Student: A methionine sits right beside an aspartate in a helix at this site, grease next to charge. The target is large ribosomal subunit protein uL23 from a Candidatus Woesearchaeota archaeon, with this sequence: MNPYEILNFPKTTEKAIRIMDSENKLVFSVKRTAKKPEIKKAVETAFKVKVERVRTLITPQGEKKAYITLTKDTPAMDLASDLGIM

The starting binder, 68 residues long, is: HHEGREEREEEREARRLARRIRFLEVFIKLTIALFRIMRKINPAKAKELKKQLKRLIEELEELKAKHQ

Here is the predicted structure of the unmutated complex.
Amino acid sequence: MNPYEILNFPKTTEKAIRIMDSENKLVFSVKRTAKKPEIKKAVETAFKVKVERVRTLITPQGEKKAYITLTKDTPAMDLASDLGIM
Amino acid sequence: HHEGREEREEEREARRLARRIRFLEVFIKLTIALFRIMRKINPAKAKELKKQLKRLIEELEELKAKHQ
């Protein structure tokens, strides 16, 4: 499966910002059928980072959210410089 | 005395705005990366990403104007 097909979009709410700042986590909306190992690989491939842990939940509306903990060596704020697209 | 308390509140607000601006810039770059790929393989998802990207850019510009 193409790893980008698993990732829908990053969540940019105030809560997601606080989690990224305080816990070095990204929050993504992901395909409902995506499993934790697939999400880990997708994020690592898409953003060239190391993922420590993935947690998921399904909201009452049926959205699957992934809470992606990056390793301490990969600050979330540094992701843009590592993408090489700017 | 009163001036000192007012300055600390202004400094905290400025730091909150600066932090949100930086986070929006990261989110915009992440969204652009996904958009560039998705427009080739899933046009419907790319369209949604473009809408989100527009909202993020608008918010960023509003915050930068407020921060200045």
């Amino acid at each position: 499966m193409n790893p980008y097909e698993i990732l829908n979009f990053p969540k940019t709410t105030e809560k997601a910002i606080r989690i990224m700042d305080s816990e070095n986590k990204l929050v993504f909306s992901v395909k409902r059928t995506a499993k934790k190992p697939e999400i880990k690989k997708a994020v690592e491939t898409a953003f060239k980072v190391k993922v420590e842990r993935v947690r998921t939940l399904i909201t009452p509306q049926g959205e699957k959210k992934a809470y992606i903990t990056l390793t301490k060596d990969t600050p979330a704020m540094d992701l843009a410089s590592d993408l090489g697209i700017m | 005395h009163h001036e000192g308390r007012e300055e600390r509140e202004e400094e905290r607000e400025a730091r909150r705005l600066a932090r949100r601006i930086r986070f929006l810039e990261v989110f915009i770059k992440l969204t652009i990366a996904l958009f560039r790929i998705m427009r080739k393989i899933n046009p419907a998802k790319a369209k949604e990403l473009k809408k989100q990207l527009k909202r993020l850019i608008e918010e960023l510009e509003e915050l930068k104007a407020k921060h200045q």

Tutor: That methionine is the target's Met20, and the binder approaches the site with two helices. All the structures and outcomes we discuss are computed, not measured. Each round makes one replacement in the binder and compares it with the working design, the best so far.

Student: With Gln52Thr, would you expect a stronger or weaker binder?

Tutor: Weaker, by prediction. Gln52, in the binder's second helix, hydrogen bonds to the backbone of the target's Pro10. Threonine is also polar, but shorter, and probably cannot reach. The variant has no reliable placement on the target, so its contacts are unknown. Gln52 stays.

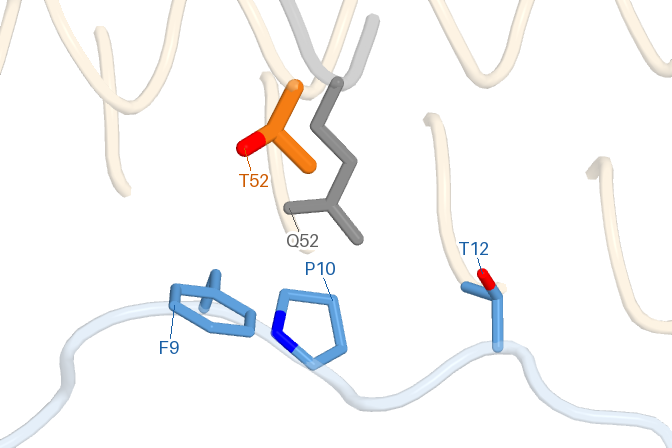
Gln52Thr near the target's Phe9, Pro10 and Thr12, with the old side chain gray, the new one orange and target residues blue. The close-ups each come from a single predicted structure, whose polar contacts are dashed; some don't hold up in repeat predictions, and the text doesn't count them.

Student: Should Ile37Tyr count as a downgrade from the working design?

Tutor: Yes, a predicted downgrade. Ile37, in the first helix, rests against the target's Tyr4. Two aromatic rings can pair well, but this variant's binding position is uncertain. Perhaps a long ring with a hydroxyl fits poorly where compact isoleucine sits. We keep Ile37.

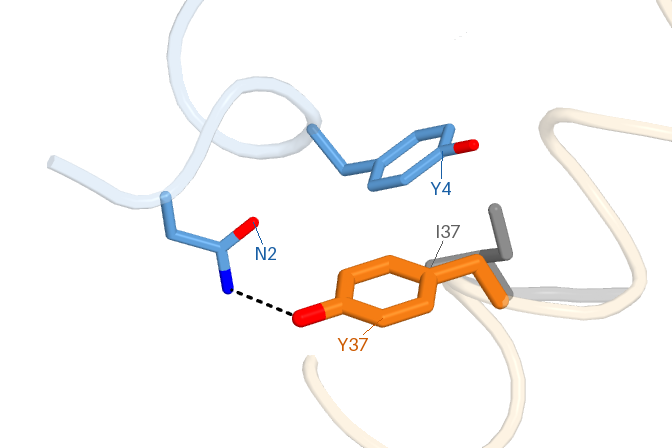
Ile37Tyr beside the target's Asn2 and Tyr4.

Student: Which way does Leu49Glu shift the expected affinity?

Tutor: Downward. Leu49, in the second helix, makes a nonpolar contact with the target's Phe9, and with glutamate no dependable complex emerges. A carboxylate is costly to pull out of water, and a phenyl ring probably offers little in return. Leucine remains.

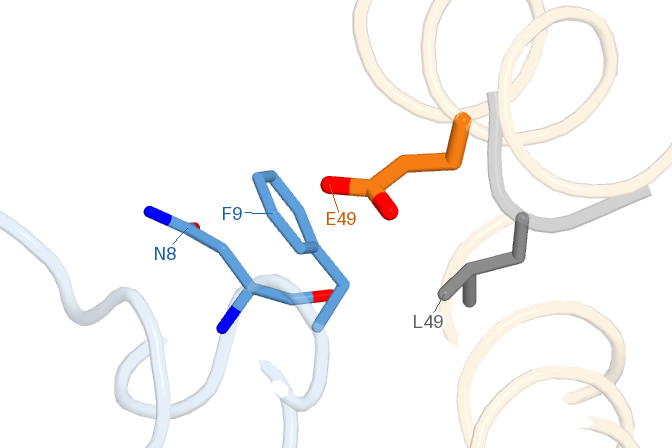
Leu49Glu with the target's Asn8 and Phe9.

Student: What does Phe27Leu do to target engagement?

Tutor: It is predicted to strengthen it. Phe27, in the first helix, lies against the target's Thr12, Ile17 and Met20, and leucine reaches the same residues with less bulk. Elsewhere, binder Leu30 gains contact with target Leu26, and binder Leu34 with target Tyr4, while binder Lys45 loses its hydrogen bonds to the backbone of target Glu5 and Leu7. The smaller side chain may let the helix settle more snugly. Leu27 enters the working design.

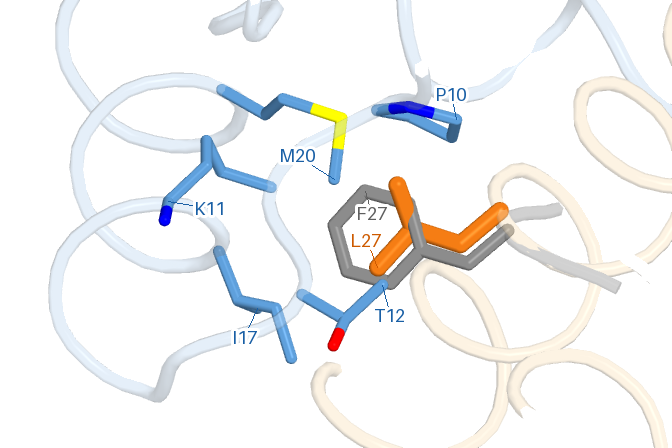
Phe27Leu among the target's Pro10, Lys11, Thr12, Ile17 and Met20.

Student: Does Leu30Trp make a stronger or weaker binder?

Tutor: Much weaker, according to the prediction. Leu30, a turn further along that helix, nestles against the target's Leu26 and Phe47. The tryptophan variant cannot be placed with confidence. Its double ring is hydrophobic enough, but probably too large for the space. Leu30 is retained.

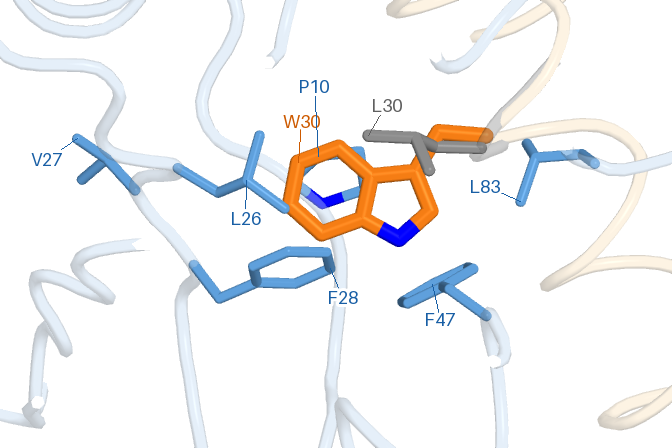
Leu30Trp laid onto the earlier design's pose, near the target's Pro10, Leu26, Phe28, Phe47 and Leu83.

Student: Is Lys45Arg a step down?

Tutor: No, it is predicted to be a lateral move. Lys45, in the second helix, touches the target's Asn8 and hydrogen bonds to it. Arginine keeps the touch and the positive charge but loses the bond, suggesting that this bond is not decisive. With nothing gained, lysine stays.

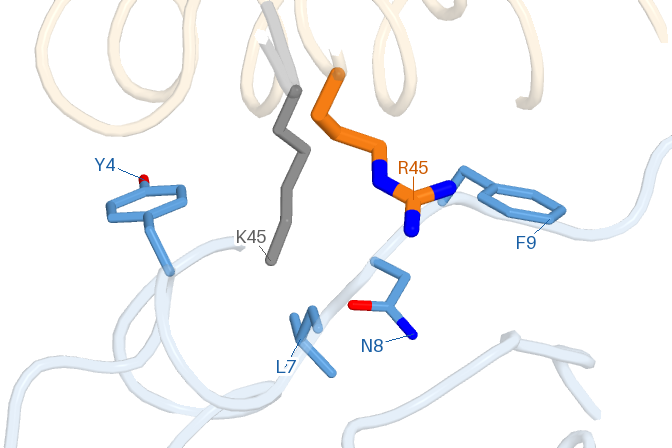
Lys45Arg near the target's Tyr4, Leu7, Asn8 and Phe9.

Student: In which direction does Lys29Leu move affinity?

Tutor: Neither; predicted affinity is about unchanged. Lys29, in the first helix, leans on the target's Ala80 and hydrogen bonds to its backbone. Leucine cannot make that bond, but keeps the Ala80 contact and adds the target's Leu83. The polar loss and nonpolar gain may cancel. Lys29 stays too.

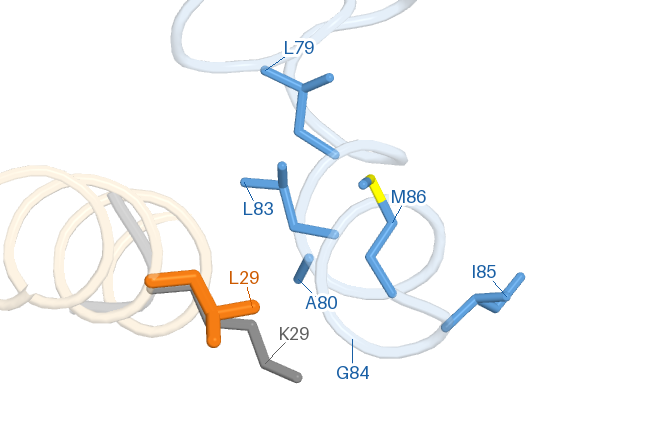
Lys29Leu alongside the target's Leu79, Ala80, Leu83 and Ile85.

Student: What follows for engagement from Glu25Gln?

Tutor: Probably no change, as modelled. Glu25, in the first helix, only grazes the target's Ala80, and glutamine does likewise. Removing the charge seems to matter little at this fringe, and the working design is unaltered.

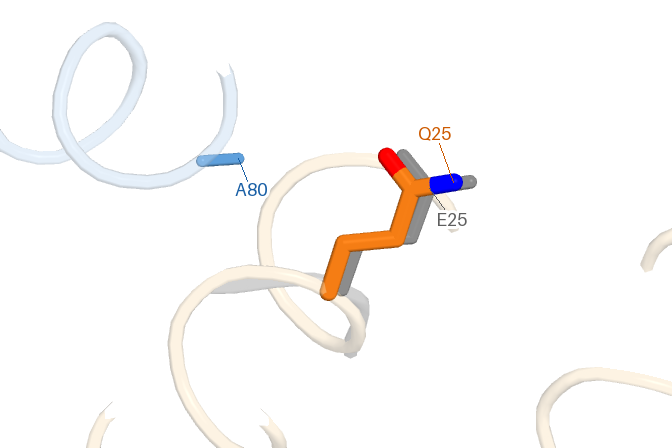
Glu25Gln near the target's Ala80.

Student: Would you call Arg20Gly stronger or weaker?

Tutor: Far weaker, in the prediction. Binder Arg20, in the first helix, forms a salt bridge with the target's Glu14 and lies along its Ile17. Glycine can supply neither the charge nor the hydrocarbon stem, and it tends to loosen helices. No trustworthy arrangement emerges, so we cannot separate those possible costs. Arg20 is kept.

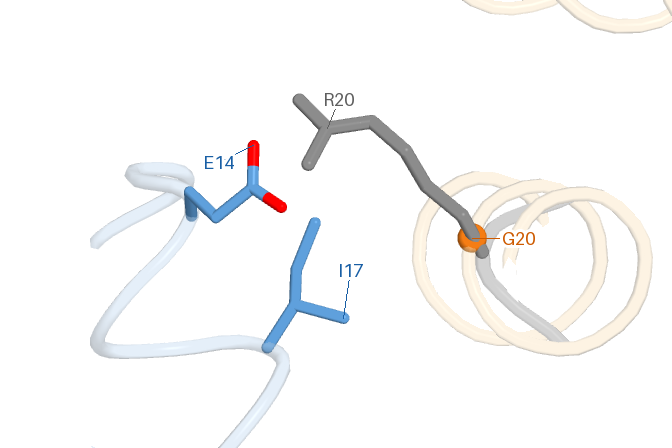
Arg20Gly laid onto the earlier design's pose, with the target's Glu14 and Ile17.

Student: Would Leu49Trp be a downgrade?

Tutor: Yes, a large one by prediction. Leu49 still meets the target's Phe9, whereas the tryptophan variant has no convincing bound position. Taken with the glutamate result, this suggests the spot suits a side chain that is both nonpolar and moderate in size. Leucine stays again.

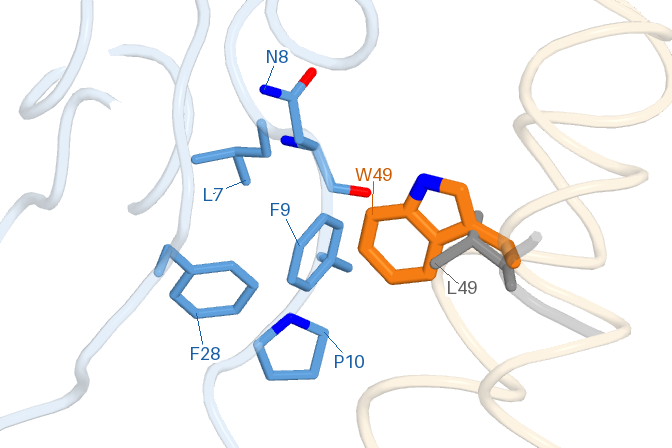
Leu49Trp near the target's Leu7, Asn8, Phe9, Pro10 and Phe28.

Student: Where does Arg19Phe take affinity?

Tutor: Downward, the prediction says. Arg19, in the first helix, makes a salt bridge with the target's Asp21. The new contacts cannot be read reliably, but phenylalanine has no charge to offer, and a greasy ring is plausibly a poor neighbor for aspartate. We keep Arg19.

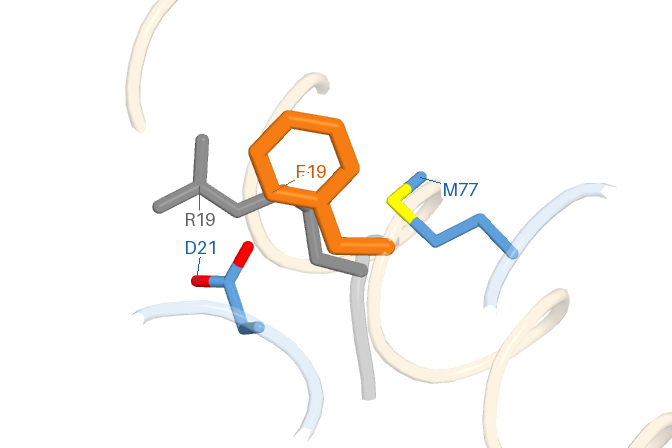
Arg19Phe beside the target's Asp21 and Met77.

Student: How does Thr31Tyr affect engagement?

Tutor: The expectation is weaker engagement. Thr31, in the first helix, just brushes the target's Pro10, and the tyrosine variant's placement is doubtful. A light contact need not mean there is room to spare, and the ring may crowd this stretch of the target. Threonine remains.

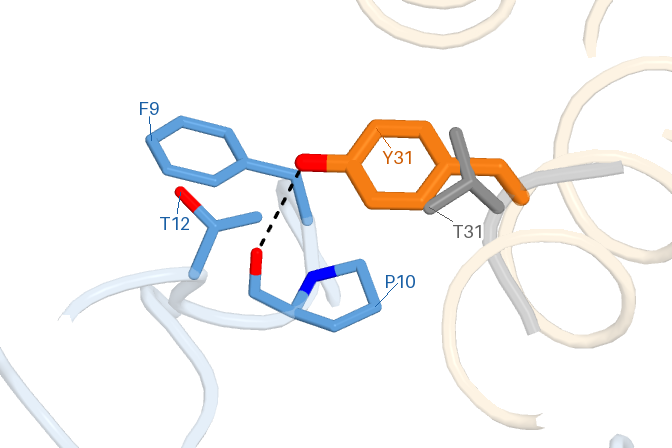
Thr31Tyr facing the target's Phe9, Pro10 and Thr12.

Student: Does Phe23Gly give a stronger or weaker binder?

Tutor: A much stronger one, as predicted. Phe23, in the first helix, spreads across the target's Ile17, Met20, Asp21, Ala76 and Met77, while glycine only skims Ile17, Met20 and Met77. The gains appear in its neighbors. Binder Arg20 hydrogen bonds to the backbone of target Thr12, binder Arg22 forms a salt bridge with target Asp78, and binder Val26 reaches target Met20. Meanwhile, binder Arg19 loses its bridge to target Asp21, and binder Leu34 loses touch with target Tyr4 and Phe47.

Student: How can removing such a well-connected side chain help?

Tutor: My inference is that the ring props the helix away from the target, and that without it the surrounding residues fit better. A side chain can touch a great deal and still be in the way. Gly23 joins Leu27 in the working design.

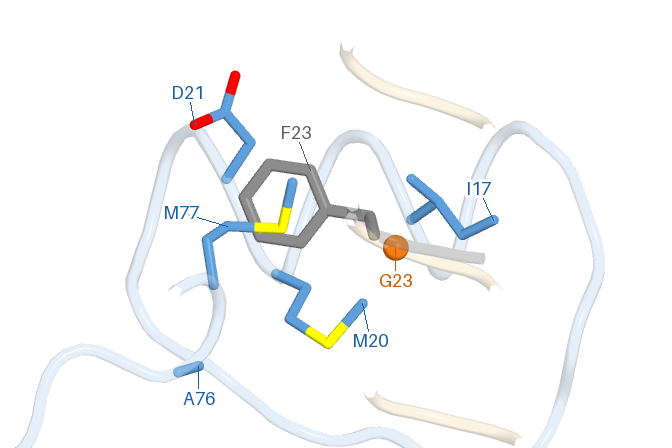
Phe23Gly over the target's Ile17, Met20, Asp21, Ala76 and Met77.

Student: Should we regard Arg20Tyr as a downgrade?

Tutor: Yes, that is the prediction. Binder Arg20 now lies against the target's Glu14 and Ile17 and hydrogen bonds to the Thr12 backbone. Tyrosine preserves the packing but loses the bond, and the design falls back even though binder Arg19 regains its bridge to target Asp21. Together with the glycine result, this suggests the position needs a long, positively charged hydrogen bond donor. Arginine stays.

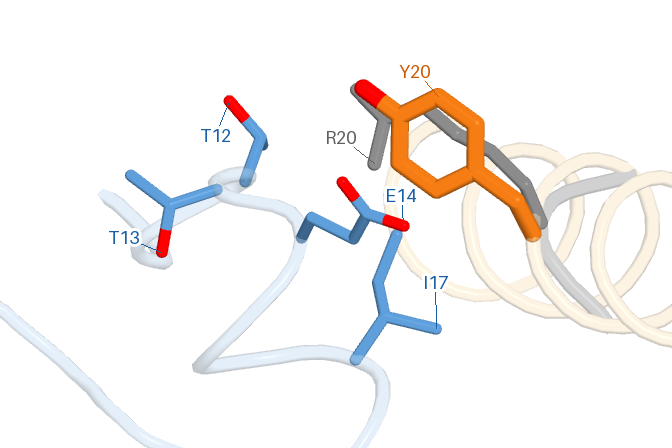
Arg20Tyr with the target's Thr12, Thr13, Glu14 and Ile17.

Student: Which way does Thr31Asn push affinity?

Tutor: Predicted affinity drops. Asparagine presses on the target's Pro10, which threonine only brushes. Binder Leu30 also gains contact with Pro10, and binder Gln52 with target Thr12, but binder Arg20 loses its hydrogen bond to the Thr12 backbone. That loss may outweigh the added packing. Both tyrosine and asparagine may disturb a fit that small, branched threonine allows, so Thr31 is retained.

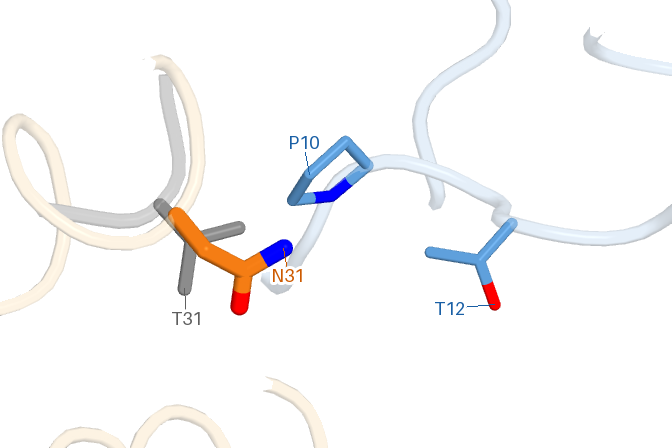
Thr31Asn near the target's Pro10 and Thr12.

Student: What is the consequence of Ala65Arg for engagement?

Tutor: Essentially none is predicted. Position 65 lies near the end of the binder's second helix, and neither alanine nor arginine has a lasting contact with the target. The added charge apparently finds no partner, and alanine stays.

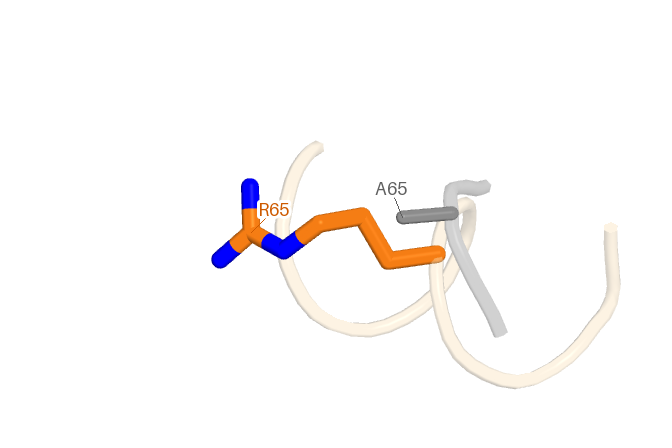
Ala65Arg, with no target residue close enough to be drawn.

Student: And is Leu53Ile stronger or weaker?

Tutor: Neither; the predictions are comparable. In this second-helix position, neither isomer touches the target steadily. Binder Thr31 gains contact with target Pro10 while binder Leu24 loses target Ile17, small shifts that may offset each other. Leu53 is kept.

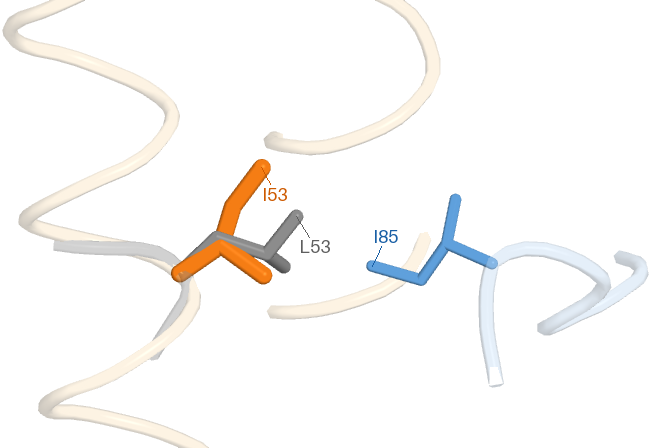
Leu53Ile with the target's Ile85.

Student: Which design comes out best overall?

Tutor: The one carrying Phe27Leu and Phe23Gly. It is predicted to bind far better than the start, and its modelled interface is confident. Its sequence is: HHEGREEREEEREARRLARRIRGLEVLIKLTIALFRIMRKINPAKAKELKKQLKRLIEELEELKAKHQ

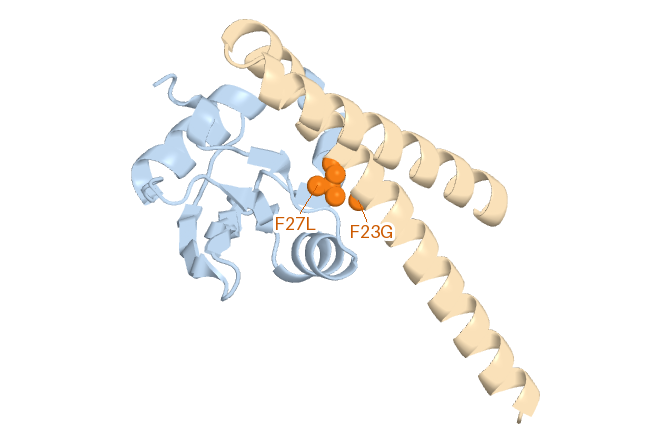
The whole final complex, target pale blue and binder pale orange, with the side chains that differ from the start as orange spheres.

Student: So what does this target want from a binder?

Tutor: The predictions favor a close-fitting helix with modest nonpolar side chains. On the binder, that means Leu27 against the target's Thr12, Ile17 and Met20, Val26 against its Met20 and Met77, Leu30 against its Leu26 and Phe47, and Ile37 against its Tyr4. From the second helix, Leu49 covers the target's Phe9. Binder position 23 does better with glycine than phenylalanine, though intermediate sizes are untested, and position 31 does best with threonine among the residues tried.

Around that core, they favor long polar side chains: binder Arg20 reaching the target's Glu14 and Thr12 backbone, Arg19 near its Asp21, and Gln52 reaching its Pro10 backbone. Binder Arg16 and Arg22 also pair with the target's Glu14 and Asp78 in the final model, although neither is tested by replacement. Binder positions 25, 29, 45, 53 and 65 tolerate the changes tried.

The predictions argue against putting a negative charge at binder position 49, shortening Gln52, or giving up Arg19 or Arg20. Above all, they discourage extra aromatic bulk: every ring introduced here lowers predicted binding, and both improvements come from taking one away.